The target is a DUF4936 domain-containing protein from Polynucleobacter.

Target sequence: MNLYVYYKFLVDELPGVSSVVQRVQEQLAKEFPGLEFDLLKRPNKDDAGRETWMEIYILSDAVLPQFRLRLDQLALEEGLPHPRLNELFVPIDS

Starting minibinder: SFLEKLKRMGAISLELRYFMEGYSEEALEKVRKKAKKEGFSELEFYALAAIVYLYKGDLKTFRKLRKKAKELFKKTGDKEFEAEFNRRVKGQ

Predicted starting complex, target first:
């Protein structure tokens, strides 16, 4: 199961967000063994000067509900950029 | 503080999403009762939970909770809390 979480924000208003996301991702990897993750961004800002970032998570269907709840809790606690839009995908051969 | 109240409301209200892909009167009432036991007024529940669900990107649940919060703001007249709520939901 592939979970994509993306958001837009003004990086100058929230300095250091990449380190915070990395810490959240490393914590989730400890709590959910076998978690694969990444953090990407669009190459260009939008018309409002915002960057668009994408968090990527790959994990089994069995733990996805618990993972999504935990991610939402950590994102709120750590003040990650919002709103956090979610897209859920499965491999084509699923 | 407002942020601490928001984090506490997150801990209470995020389970609604876990069991549902939307709004349910039964699940909402359970969460509202839990929030009441933790000292949140009805207005605080709907307003703070709306912000939680906006932040997590669940716009359908956000809009339902916001509608109730707006009704309660009209009844209570808490202008300071309403201004903070509007700032939080408008600045998205």
């Amino acid at each position: 199961m592939n979970l994509y979480v993306y958001y837009k924000f003004l990086v100058d208003e929230l300095p250091g967000v990449s380190s915070v996301v990395q810490r959240v991702q490393e914590q989730l990897a400890k709590e959910f063994p076998g978690l694969e993750f990444d953090l990407l961004k669009r190459p260009n800002k939008d018309d409002a000067g915002r960057e668009t970032w994408m968090e990527i998570y790959i994990l089994s269907d069995a733990v996805l509900p618990q993972f999504r709840l935990r991610l939402d809790q950590l994102a709120l606690e750590e003040g990650l950029p919002h709103p956090r839009l979610n897209e859920l995908f499965v491999p084509i051969d699923s | 503080s407002f942020l601490e109240k928001l984090k506490r409301m997150g801990a209470i209200s995020l389970e609604l999403r876990y069991f549902m892909e939307g709004y349910s009167e039964e699940a909402l009432e359970k969460v509202r009762k839990k929030a009441k036991k933790e000292g949140f007024s009805e207005l605080e529940f709907y307003a703070l939970a709306a912000i939680v669900y906006l932040y997590k990107g669940d716009l359908k649940t956000f809009r339902k909770l916001r509608k109730k919060a707006k009704e309660l703001f009209k009844k209570t007249g808490d202008k300071e809390f309403e201004a903070e709520f509007n700032r939080r939901v408008k600045g998205q």

All structures here are computed, and every effect on binding is a prediction that no experiment has tested.

Round 1 makes Y18M in the binder's first helix, where Tyr18 rests against target Pro65 and Leu69. Predicted affinity decreases. The variant has no reliable placement on the target, but flexible methionine may cover this nonpolar patch less well than a ring.

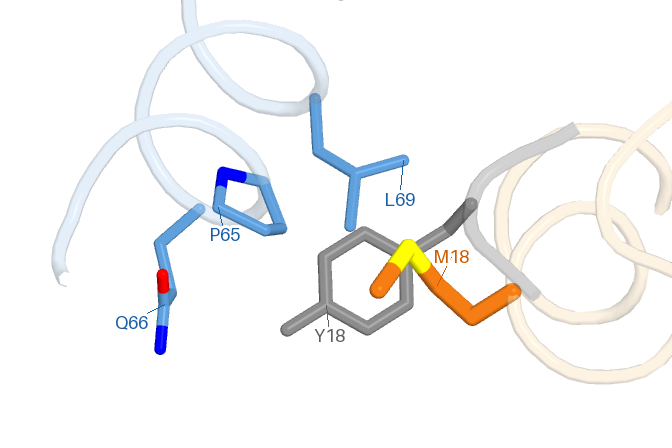
Y18M beside target Pro65, Gln66 and Leu69, with the old side chain gray, the new one orange and target residues blue. Throughout, dashed lines are the polar contacts of just the one model drawn; a bond that most other predictions lack is treated as absent in the text.

Round 2 tries Y18S at the same contact with target Pro65 and Leu69. It comes out far behind the start in the prediction. Its contacts are uncertain; serine keeps a hydroxyl but probably gives up too much packing surface.

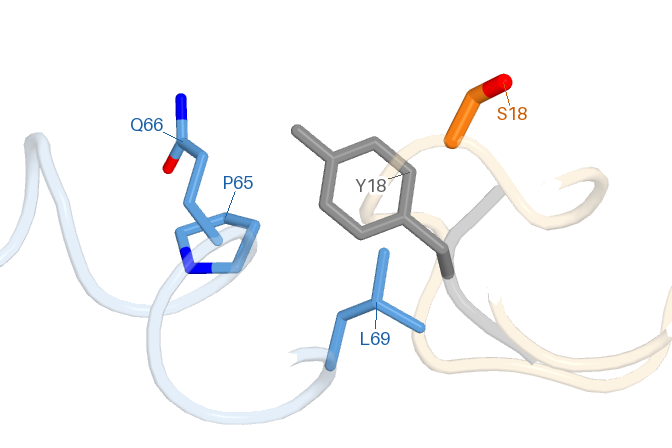
Y18S overlaid on the earlier pose, with target Pro65, Gln66 and Leu69.

Round 3, Y18R/G57S, changes that tyrosine along with binder Gly57, a loop residue grazing target Pro83, Arg84 and Leu85. Predicted affinity drops sharply, and no clear binding mode emerges. A positive charge may suit the nonpolar patch beside target Arg68 poorly, though either swap could be responsible.

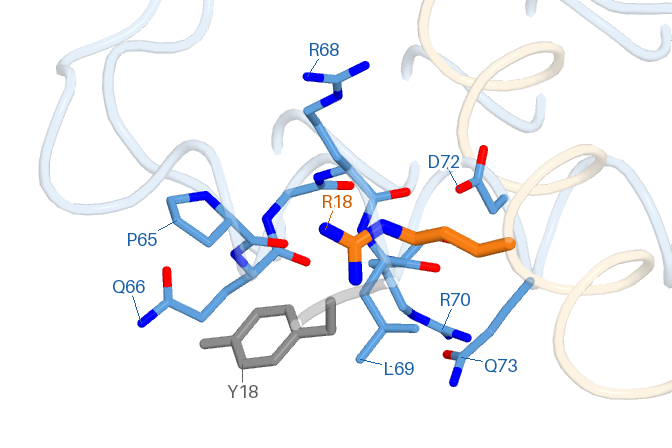
Y18R on the earlier pose, near target Pro65, Arg68, Leu69 and Asp72.

Round 4 is G10N/L54F. Binder Gly10 lightly touches target Leu76, and binder Leu54 brushes target Pro83. The pair comes out behind in the prediction. Larger side chains might crowd the interface, but there is no dependable complex to show it.

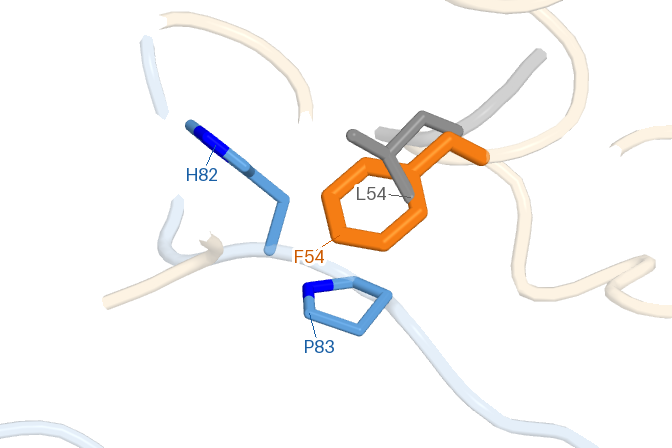
L54F beside target His82 and Pro83.

Round 5, L6M/G57W, replaces the leucine lying against target Leu76 and the glycine near target Pro83 to Leu85. Predicted affinity decreases greatly. The placement is unresolved; tryptophan may be too bulky for the loop, although the methionine could also contribute.

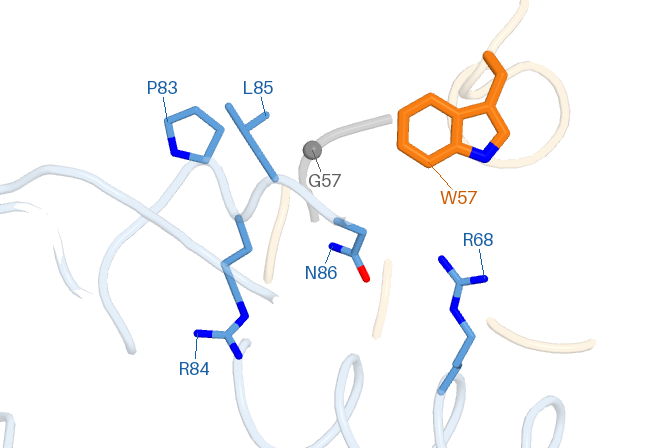
G57W on the earlier pose, with target Arg68 and Pro83 through Asn86.

Round 6 brings K56L/K90S. Binder Lys56, in the third helix, packs against target Asp72 and forms a salt bridge with it, while binder Lys90 has no lasting target contact. The variant comes out far ahead in the prediction and becomes the running best.

Leu56 still meets target Asp72, and Ser90 grazes target His82. The binder shifts: its Tyr18 leaves target Pro65 to pack against and hydrogen-bond with Asp72, and its Leu14 reaches target Leu69. Hydrogen bonds to the backbone of target Glu77 and Arg84 are lost. Removing Lys56 may free the aspartate for the tyrosine, though neither swap is tested alone.

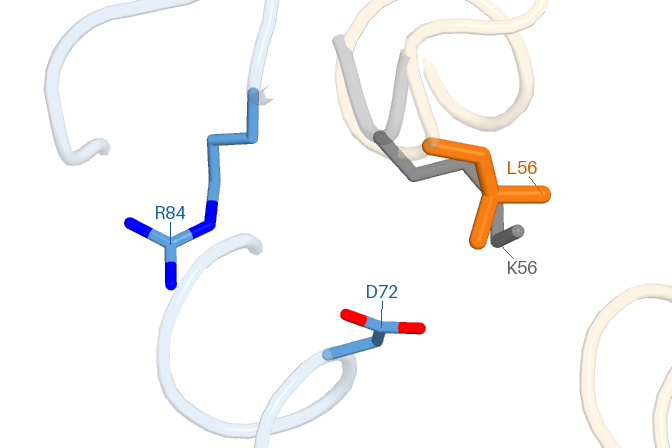
K56L beside target Asp72 and Arg84.

Round 7 adds L14Y/Q92N. Binder Leu14 lies on target Leu69, Asp72 and Gln73, and binder Gln92 hydrogen-bonds to target Glu13. Predicted affinity increases, and both swaps are kept. Tyr14 retains the leucine's contacts, reaches target Leu76 and bonds to the backbone of Asp72, while Asn92 bonds to target His82. The backbone of binder Leu56 also gains a hydrogen bond to target Asn86. Broader coverage of the target helix and the new bonds may both help.

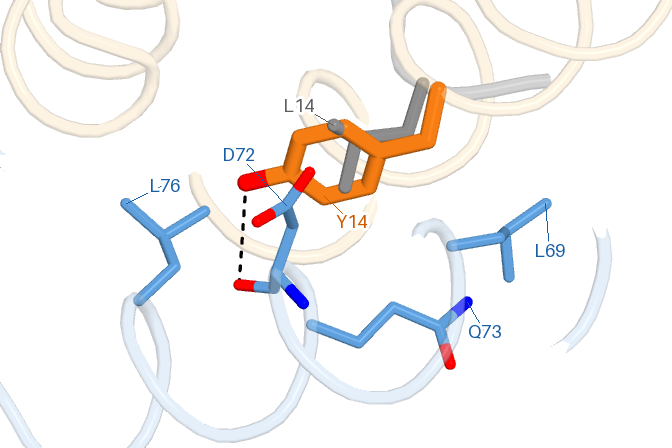
L14Y against target Leu69, Asp72, Gln73 and Leu76.

Round 8, Y14F, removes just the hydroxyl that bonds to the backbone of target Asp72. This comes out ahead in the prediction and is the new running best. Phe14 keeps the same packing partners. Binder Glu15 now meets target Leu69, and binder Leu54 and Tyr55 hydrogen-bond to the backbone of target Arg84 and Leu80, respectively. The ring seems to be what matters, and the hydroxyl's bond may not have repaid the cost of shedding water.

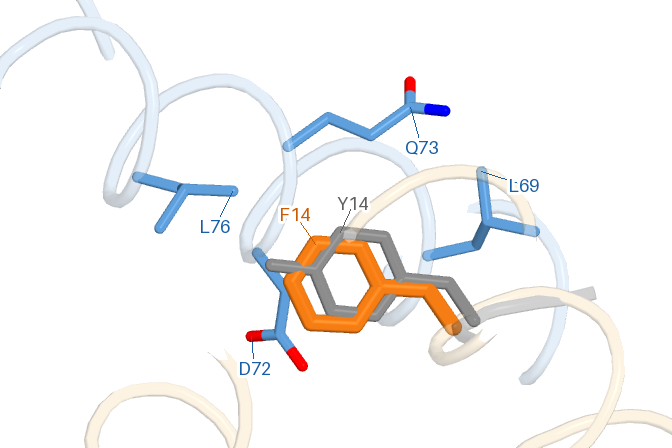
Y14F against target Leu69, Asp72, Gln73 and Leu76.

Round 9 tests Y18I/F19L. Binder Tyr18 now covers target Pro65, Arg68, Leu69 and Asp72, bonding to the last, and binder Phe19 covers target Pro65, Gln66 and Leu69. Predicted affinity falls steeply. Ile18 holds only Pro65 and Leu69, and Leu19 has no consistent partner. The smaller aliphatic side chains apparently lack the reach of the rings.

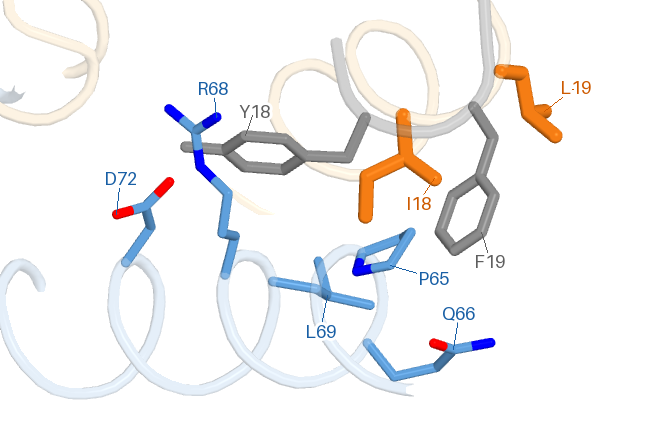
Y18I/F19L with target Pro65, Gln66, Arg68, Leu69 and Asp72.

Round 10 is E15Y/R88K. Binder Glu15 touches target Leu69, and the backbone of binder Arg88 bonds to target His82. The prediction is about level, so the running best stays. Both contacts persist, suggesting that a ring adds little at binder position 15 and that lysine supports the backbone bond equally well.

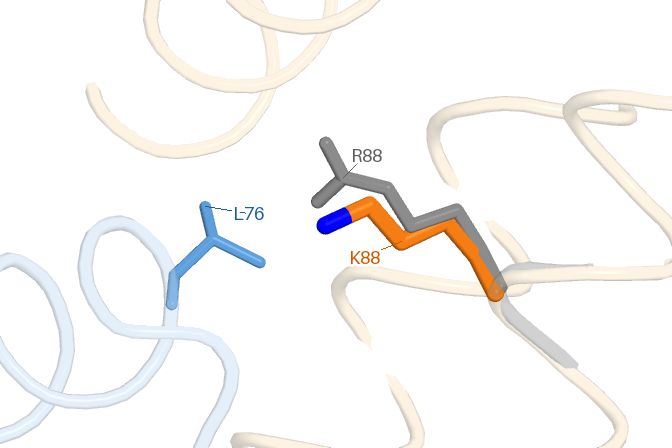
R88K, shown with target Leu76.

Round 11, F14L/M20P, replaces the ring spanning target Leu69, Asp72, Gln73 and Leu76, plus a loop methionine with no regular target partner. It finishes far behind in the prediction. Leu14 keeps only Leu69 and Asp72, the binder shifts, and its Leu6 loses target Leu76. Losing the ring is a plausible cause, but proline may also distort the loop.

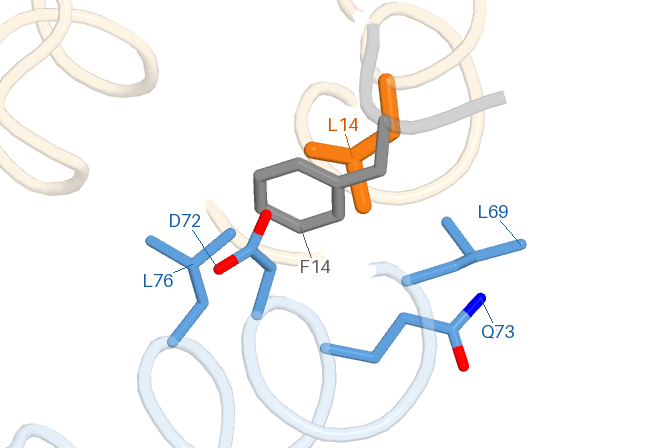
F14L against target Leu69, Asp72, Gln73 and Leu76.

Round 12 makes L56R, where the binder backbone bonds to target Asn86. A large decrease in predicted affinity follows, with no trustworthy placement. Together with round 6, this suggests that a long positive side chain is unwelcome here, despite the nearby target Asp72.

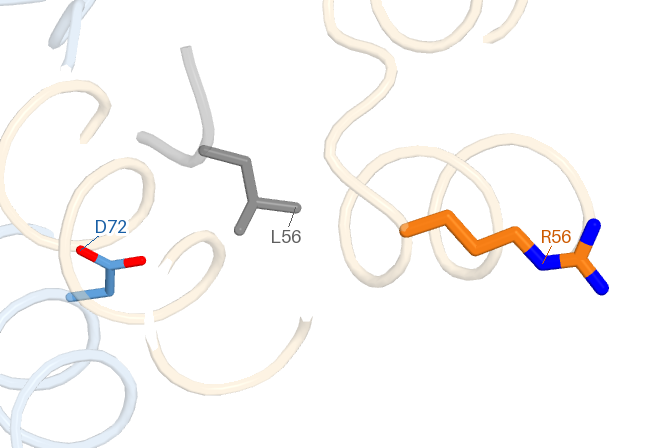
L56R on the earlier pose, with target Asp72.

Round 13, L6V/Y18F, shortens the leucine on target Leu76 and removes the hydroxyl bonded to target Asp72. The prediction puts it far behind. Its contacts cannot be read with confidence. This hydroxyl may matter more than the one at binder position 14, but valine's shorter reach could equally explain the loss.

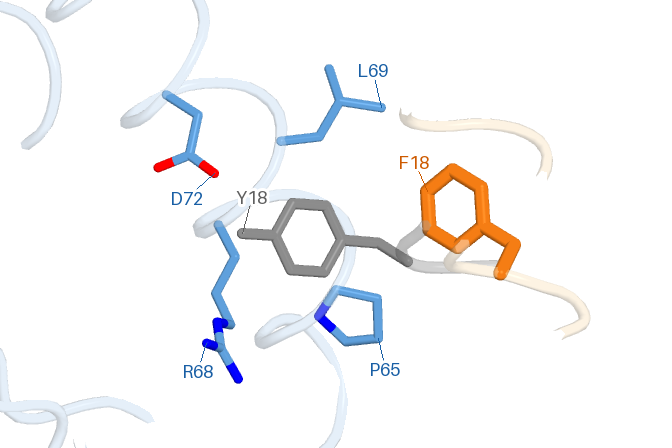
Y18F on the earlier pose, with target Pro65, Arg68, Leu69 and Asp72.

Round 14 tries F14A/L54Y. Binder Phe14 spans the target helix from Leu69 to Leu76, while binder Leu54 touches target His82 and shares a backbone hydrogen bond with Arg84. Predicted affinity decreases sharply. Ala14 reaches only target Leu69, Tyr54 meets target Pro83 instead, and the shifted binder loses contacts with target Leu76 and Glu77. The resemblance to round 11 hints that the ring holds the first helix in place.

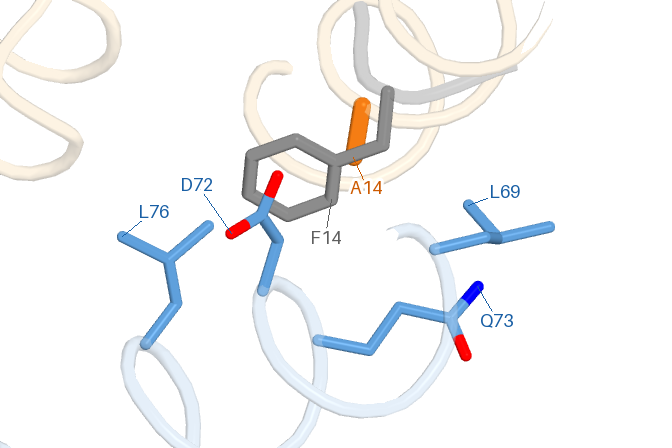
F14A against target Leu69, Asp72, Gln73 and Leu76.

Round 15, V52A/R88M, changes a valine that skims target Leu76 and the arginine whose backbone bonds to target His82. The variant comes out far behind in the prediction, without a settled binding mode. These contacts do not readily explain so large a loss.

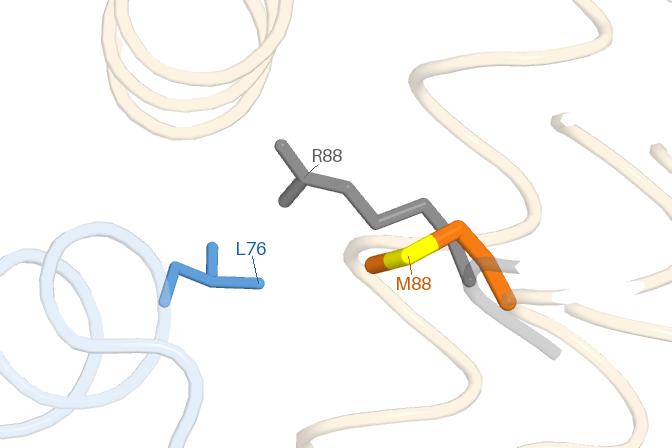
R88M, shown with target Leu76.

Round 16 is I51L/N92Y. Binder Ile51 just reaches target Leu76, and binder Asn92 bonds to target His82. Predicted affinity is much lower, and the complex is poorly defined. Losing the asparagine's bond or repacking the third helix could each play a part.

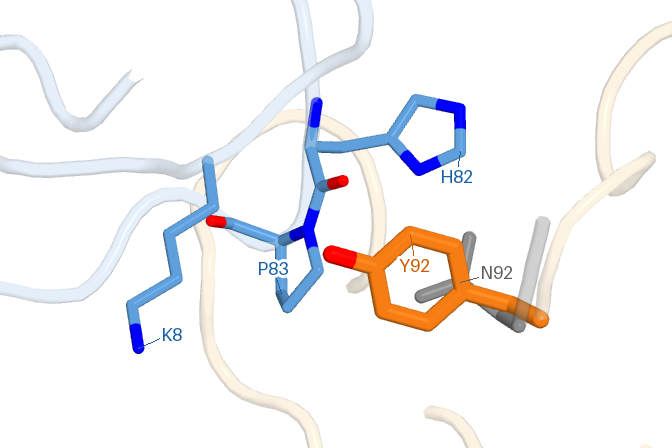
N92Y on the earlier pose, with target Lys8, His82 and Pro83.

Round 17 tests A11Y/Y18M. Binder Ala11 makes no stable target contact, whereas Tyr18 engages target Pro65, Arg68, Leu69 and Asp72. This lands far behind in the prediction, with its position on the target unclear. Methionine alone was unfavorable in round 1, and extra bulk at binder position 11 may compound that.

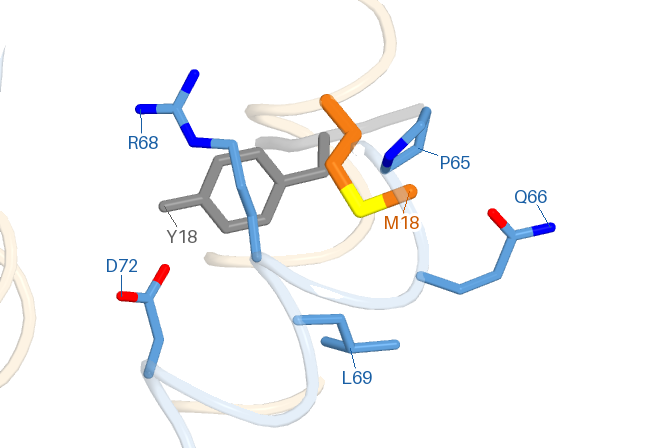
Y18M with target Pro65, Gln66, Arg68, Leu69 and Asp72.

The best design overall comes from round 8 and carries L14F/K56L/K90S/Q92N. It is far ahead of the start in the prediction, with a confidently modeled interface.

Final sequence: SFLEKLKRMGAISFELRYFMEGYSEEALEKVRKKAKKEGFSELEFYALAAIVYLYLGDLKTFRKLRKKAKELFKKTGDKEFEAEFNRRVSGN

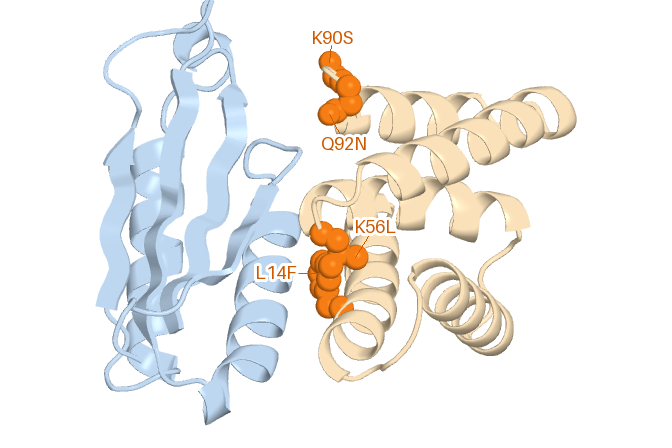
The final complex, with the target pale blue, the binder pale orange and side chains changed from the start as orange spheres.

The predictions favor aromatic rings laid along the target helix from Pro65 to Leu76. Binder position 14 does best with phenylalanine, position 18 with a tyrosine that both packs and bonds to target Asp72, and Phe19 covers the Pro65 end. At the other end, binder Leu6 meets target Leu76 and binder Lys7 forms a salt bridge with target Glu77.

The favored design also holds the target's adjoining loop and strand. Binder Tyr55, never swapped, packs broadly from target Ala75 to Arg84, and binder Leu59 rests on target Pro83. The backbones of binder Leu54 and Leu56 bond to target Arg84 and Asn86, while binder Asn92 and the backbone of Arg88 bond to target His82.

On the binder, the predictions argue against a positive side chain in place of Leu56 and against giving up the rings at 14 and 18. Less certainly, because these swaps come only in pairs, they also disfavor shrinking Leu6, Phe19 or Val52 and adding bulk at positions 10, 54, 57 or 92.